Mutating a minibinder against a C-type lectin domain-containing protein

The target was a C-type lectin domain-containing protein from Pseudocrenilabrinae.

Target sequence: MKRGQPLQKAGRMAVGKEGFAEPPNQHGGNCPPEFQEHWGRCFGFFNIPLAWIDAEEYCWSFGANLASIHEWDEYYFVINLMDEMGYNGPAWIGAFDAVRFGDWLWSDGSGTDLLMAPDLLKGWNKWGRCLAIDYPTPKRHPCGERLPFICAFRPGLCY

Starting binder sequence: SKKEREDALLALIIIGLQPGEGAKAAAKELAKIDPEEVKEIISPPAIDMVAGFLIVRGDKEAAREFIAEQRKKRADDKKLQRRLDALEKLLQ

A model of the two together, with the target as the first chain:
């Protein structure tokens, strides 16, 4: 006797991992198998060390970009995703400031916002113009360094 | 708003945990904030950053006590426990 689907919006509030009603599943109901869903976005970790631009091009093969991070719960989701796959080092995400130092852009074209901590790192790694996600803080790395990476995309929109 | 205050606070803590001159400036700003207020601002998904705040302030014993509390209170959250391990290394 199943009446009415659960209210999905209540289960998507970012409070505790197991408290979410919309479970991300291992084969990603709305995401390809290489990706996991988080609040309507698909994130995938690829333990394939590549330079930043090559990692970005790899993400294109899925219709994705290197991941943009816009909320702190996305930051923790990605860190946990890497941890679940046995990796606890830096991984490329889509931020770079190679055009003008300190002016960060996301390769997926989304707006820059909260995750601007690297702007205060201007003095200690001048050669790092690309951003890697890491715990407890994101870090600048030289864009030519070979690192694993995170791809992300938002599945198709209703027209 | 509370979300905006949490976001700003988390940003300062993360900066303060980094090496370098930005960390010194962040630590100076964080020293002005009441630890009890931090506990009210930071929501449960980011609870590890209360320990991060204490570490940035140089309050190592309070940080160790808070980490121990969270290990007991949230023992079933293995992802949190691993994040606490990473923060505890900063205290060694």

All the structures and binding outcomes described here were computed, and none was measured.

The first step, L17K in the binder's first helix, was computed to be negative for binding against the starting design, which remained the template, the best design so far. The leucine had rested against target P136, whereas the lysine variant could not be placed reliably on the target. A proline ring offers a small nonpolar surface, so a charged, flexible side chain was probably a poor partner for it.

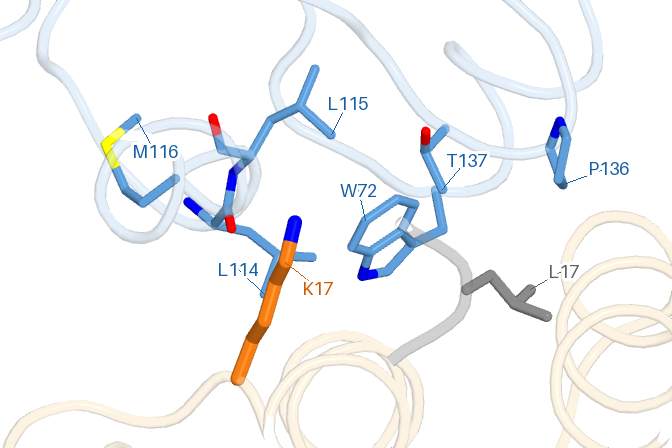
L17K is laid onto the earlier design's pose near target W72, L115, P136 and T137, with the old side chain in gray, the new one in orange and target residues in blue. Dashes in these pictures mark polar contacts in a single prediction; the discussion ignores those that don't recur across predictions.

Next came I14L, in the same helix, and the model said it left the interface about as strong as before. The isoleucine had touched target W72 and T137; leucine kept those contacts and also reached target P138. The two side chains are equal in size and similarly hydrophobic, which may explain why either served. The added contact brought no clear benefit, and the template kept I14.

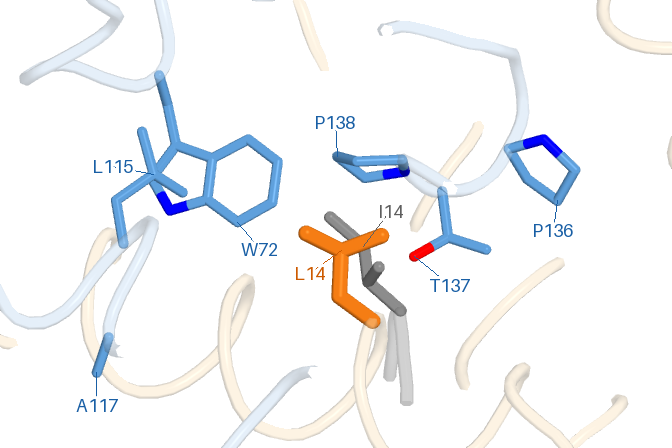
I14L is shown with target W72, T137 and P138.

Introducing D48G into the binder's fourth helix lowered its predicted affinity, and the mutation was dropped. The aspartate had formed hydrogen bonds with target Y76 and Y135, whose hydroxyl groups are good donors to a carboxylate. With glycine, the model found no dependable binding arrangement. Glycine has no side chain to accept those bonds and also tends to loosen a helix, so both effects may have contributed.

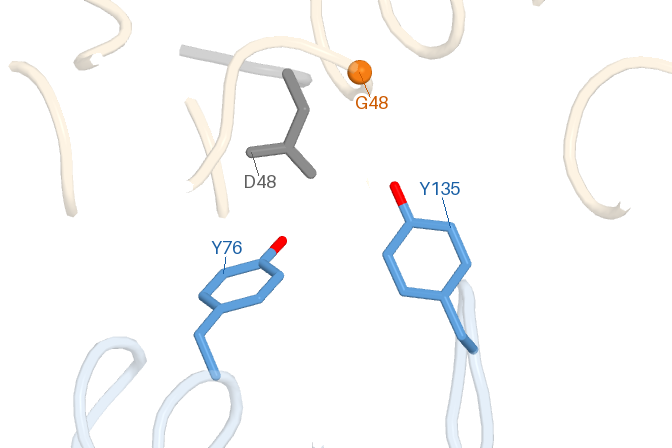
D48G is shown beside target Y76 and Y135.

The pair R83L+L90S, in the binder's sixth helix, was computed to be negative for binding relative to the template and was not kept. Binder R83 had lain against target Y76 and Y135 while hydrogen bonding to target N80, and binder L90 had only grazed target P136. The variant's position on the target was uncertain. Arginine combines a long chain that can lie along aromatic rings with a tip that donates hydrogen bonds, and leucine lacks that tip. Its loss was a plausible cause, although this step could not separate the two mutations.

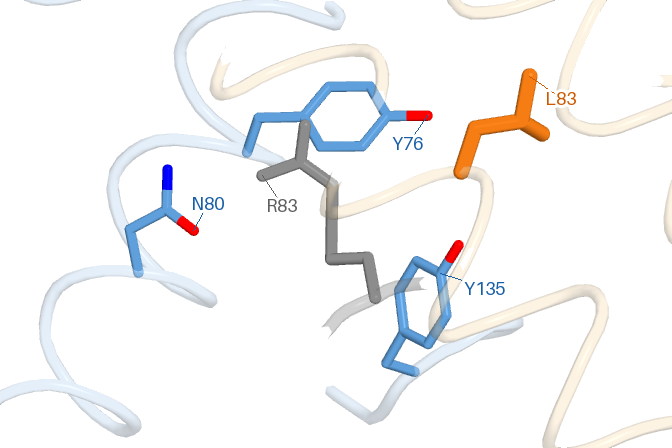
R83L is laid onto the earlier design's pose beside target Y76, N80 and Y135.

For K79H, also in the sixth helix, the model said the interface grew stronger, and this variant became the template. The lysine had touched target N80 and E84, forming a salt bridge with the latter. Histidine stayed against both and added contact with target D83, including a hydrogen bond. Its compact, polar ring may have fitted this acidic stretch of target helix better than a mobile lysine did. A salt bridge on an exposed surface is not always the most useful interaction available.

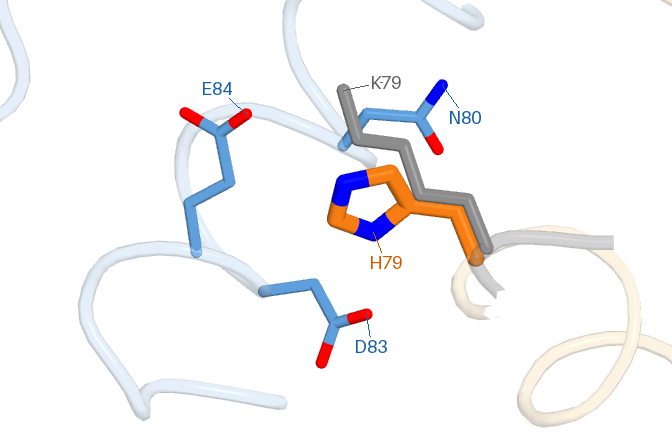
K79H is shown with target N80, D83 and E84.

Introducing A46F into the binder loop before the fourth helix raised predicted affinity greatly, and it joined K79H in the template. Alanine had reached only target Y76, while phenylalanine spread across target W72, D73 and Y76. Elsewhere, binder L87 gained a contact with target P136, and binder P45 lost one with target Y76. The likely explanation was that the larger side chain covered target surface, much of it aromatic, that a methyl group had left exposed.

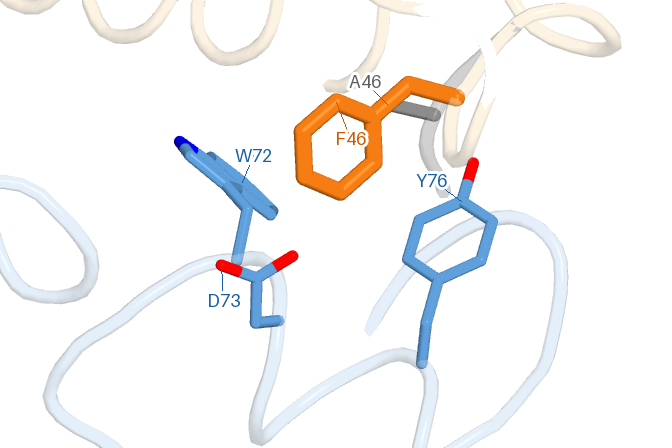
A46F is shown with target W72, D73 and Y76.

M49F, in the binder's fourth helix, came out negative for binding when computed against this template, so the methionine stayed. It had leaned on target Y135, and phenylalanine touched both that residue and target Y76. The contacts alone did not explain the decline. One possibility is that a flexible methionine adapted to the space beside the tyrosines more easily than a rigid ring could.

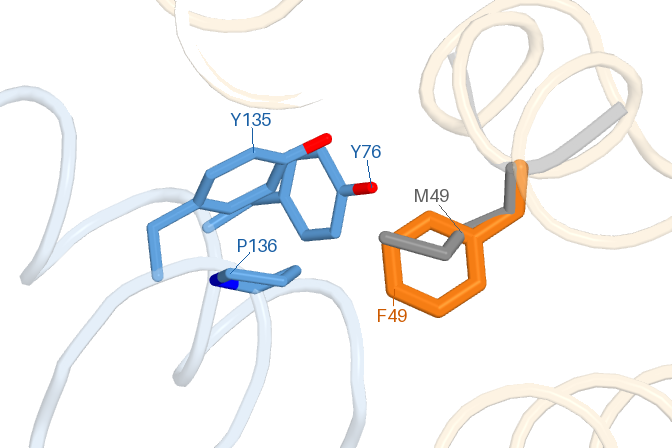
M49F is shown near target Y76, Y135 and P136.

The next step combined L10I+F46R, and the model said it weakened the interface severely. Neither mutation was carried forward. In the first helix, isoleucine touched target W72 just as leucine had. In the loop, arginine kept the contact with target Y76 and formed a salt bridge with target D73, but gave up the phenylalanine's contact with target W72. Both mutations therefore altered the surroundings of that tryptophan, which may have mattered, but the loss could not be assigned to either alone.

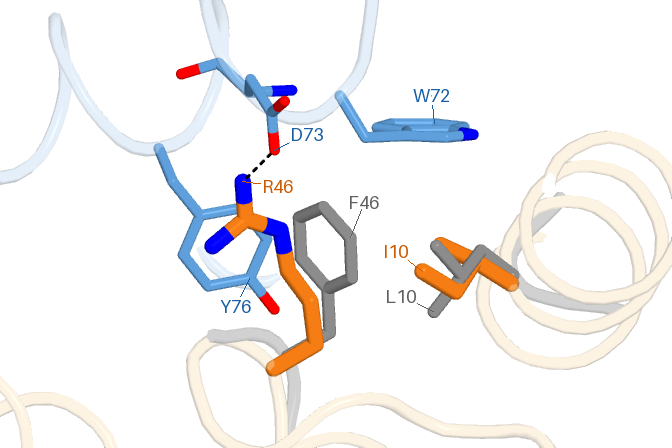
L10I+F46R is shown with target W72, D73 and Y76.

Introducing E65Q into the binder's fifth helix kept predicted affinity about the same, and the template was unchanged. Neither glutamate nor glutamine made any lasting contact with the target. Removing a charge away from the interface, with little change in shape, apparently mattered little.

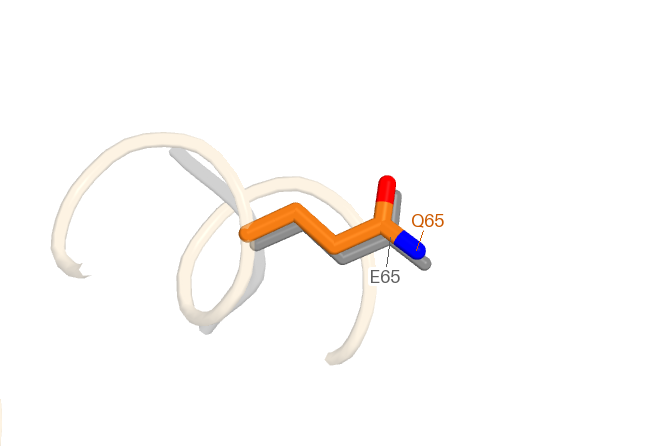
E65Q is shown with no target residue close enough to be drawn.

Computed against the template, I14V+I15E in the first helix was positive for binding, and both mutations were carried forward. The smaller valine preserved the contacts with target W72 and T137. At binder position 15, isoleucine had touched target L120, whereas glutamate lay against target D119, bringing like charges close together. Binder Q18 also lost its hydrogen bond to the backbone of target P138. These changes would ordinarily look unfavorable, so the contacts did not account for the gain, and neither mutation was tested alone.

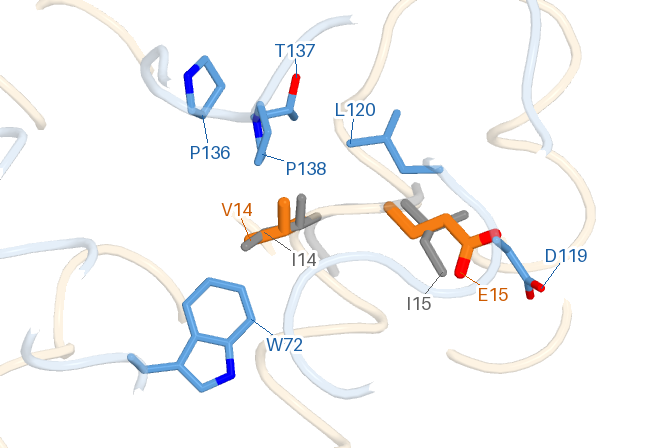
I14V+I15E is shown with target W72, D119, L120, T137 and P138.

With E40K+F46R, the model said the interface held at about the same strength, and the template stayed as it was. Binder position 40, in the third helix, had no persistent contact with the target before or after. Arginine at position 46 again paired with target D73 and touched target Y76 without reaching W72, while binder H79 lost a hydrogen bond to target E84. The contrast with L10I+F46R showed that arginine could be tolerated here, perhaps because its salt bridge offset the lost aromatic contact. That cast suspicion on L10I, but both the partner mutation and the template differed, so the comparison was not decisive.

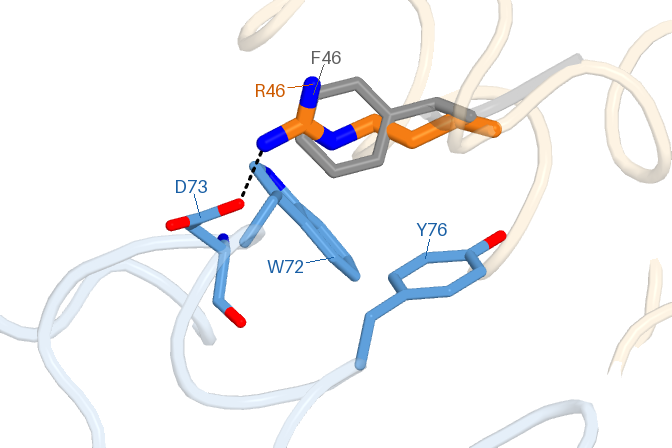
F46R is shown beside target W72, D73 and Y76.

Introducing A11S into the first helix left the binder's expected affinity essentially unchanged, and it was not adopted. Alanine had only brushed target W72 and L115. Serine formed a hydrogen bond to that tryptophan, while the bond between binder H79 and target E84 was lost. The two changes may have cancelled, or the new bond may have been worth little more than the bonds to water it replaced.

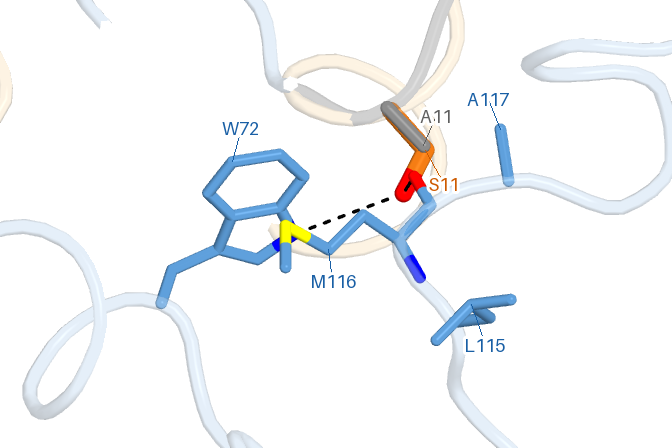
A11S is shown near target W72, L115, M116 and A117.

D48M, in the fourth helix, was computed to be strongly negative for binding compared with the template and was set aside. The aspartate had been hydrogen bonded to target Y76 and Y135 and nestled against the former; the methionine variant had no well-defined placement. Methionine is comfortable in helices and offers plenty of nonpolar surface, yet like glycine it failed to substitute. Together, the two results suggested that the short side chain's ability to accept hydrogen bonds was what counted.

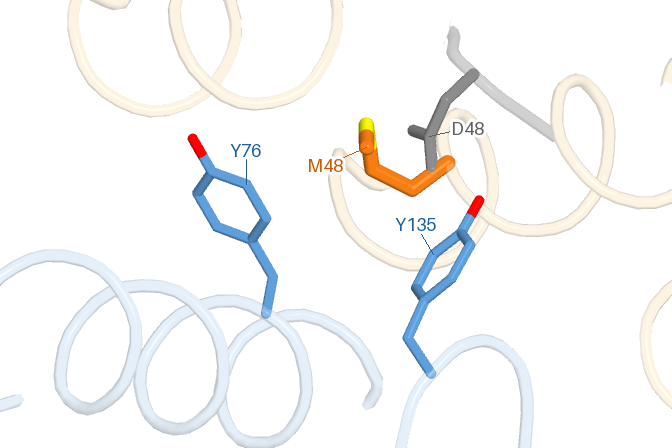
D48M is shown beside target Y76 and Y135.

For L17F, in the first helix, the model said the interface became much weaker, and the template kept its leucine. That residue had sat against target P136, but the phenylalanine variant gave no trustworthy complex from which to read new contacts. Aromatic rings often stack well on proline, so nonpolar character alone seemed insufficient. With lysine also disfavored, the site appeared to need something close to leucine in both chemistry and shape.

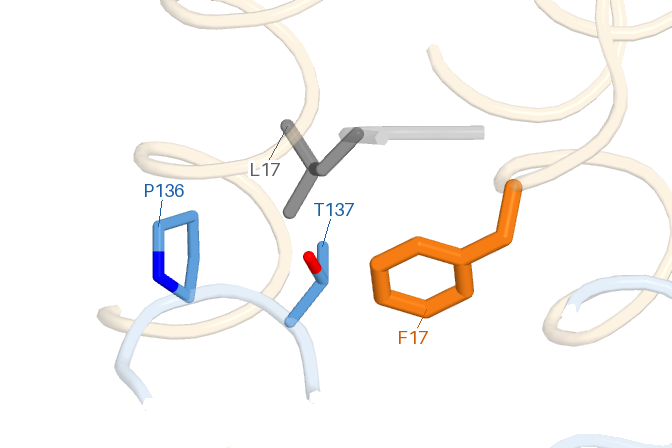
L17F is laid onto the earlier design's pose next to target P136 and T137.

Introducing R83E into the binder's sixth helix sharply lowered its predicted affinity, so the arginine was retained. It had lain along target Y76 and Y135 and bonded to target N80, and with glutamate the model could not settle on how the proteins met. Glutamate is shorter and cannot donate hydrogen bonds as arginine does. It may also have been repelled by the target helix carrying D83 and E84, although repulsion would not explain the earlier result with leucine.

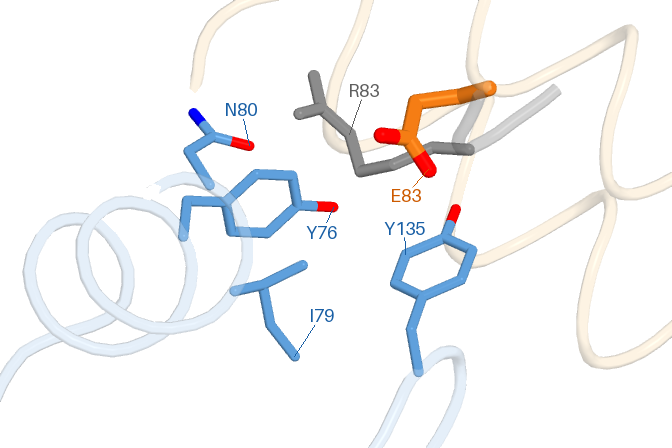
R83E is laid onto the earlier design's pose near target Y76, I79, N80 and Y135.

D7E+R83M was computed to be strongly negative for binding against the template, and neither mutation was kept. Binder D7, in the first helix, had made a backbone hydrogen bond with target W72 and touched target W72 and L115, despite lying near the like charge of target E71. Binder R83 had engaged the target's tyrosines and N80 as before. The variant could not be positioned with any certainty. Lengthening the aspartate may have disturbed its fit, and methionine lacks arginine's polar tip, so either mutation could have been responsible.

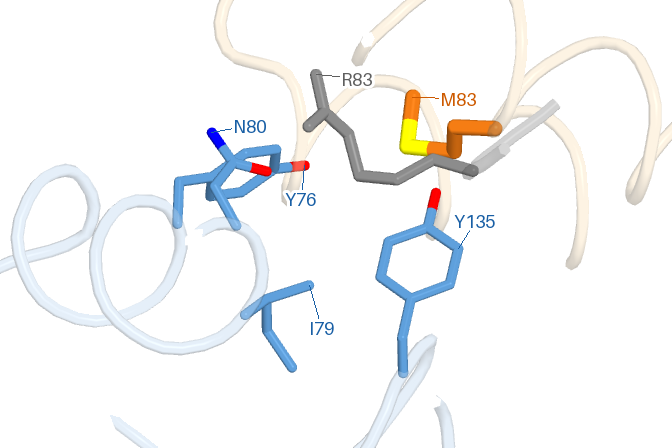
R83M is laid onto the earlier design's pose near target Y76, I79, N80 and Y135.

The best design overall carried I14V+I15E+A46F+K79H. It ranked far above the starting design in predicted binding, and its interface was modelled with confidence.

Final binder sequence: SKKEREDALLALIVEGLQPGEGAKAAAKELAKIDPEEVKEIISPPFIDMVAGFLIVRGDKEAAREFIAEQRKKRADDKHLQRRLDALEKLLQ

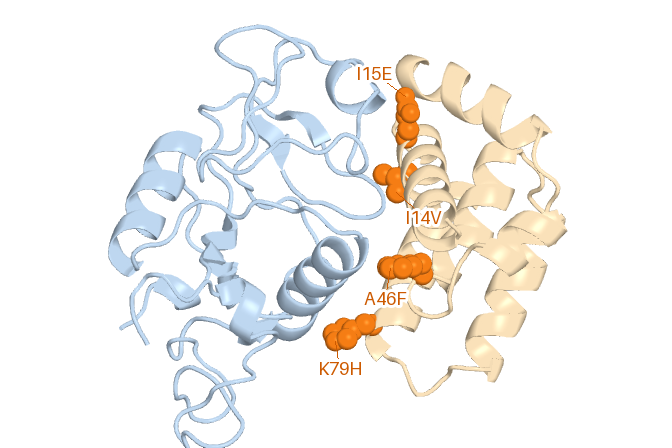
The whole final complex is shown with the target in pale blue, the binder in pale orange and the side chains that differ from the start as orange spheres.

Taken together, the predictions favored a binder that covered the target's aromatic W72, Y76 and Y135 while satisfying the polar groups around them. The clearest gain came from a large side chain at binder position 46, with phenylalanine far better than alanine and arginine tolerated in one of two combinations. At the target's tyrosines, the preferred binder residues were aspartate at 48 to accept hydrogen bonds, methionine at 49, and arginine at 83 to lie along the rings and reach target N80. Histidine at binder position 79 suited the patch around target D83 and E84 better than lysine did.

Along the binder's first helix, the predictions favored moderately sized aliphatic side chains: leucine at 17 against target P136, and valine, isoleucine or leucine at 14 against target W72 and T137. Glutamate at 15 was supported only together with valine at 14. Binder D7 and L10, both against target W72, were safest left alone, though each was changed only as part of a pair. The changes to avoid were lysine or phenylalanine at 17, phenylalanine at 49, and replacements that removed the hydrogen bonding of binder D48 or R83.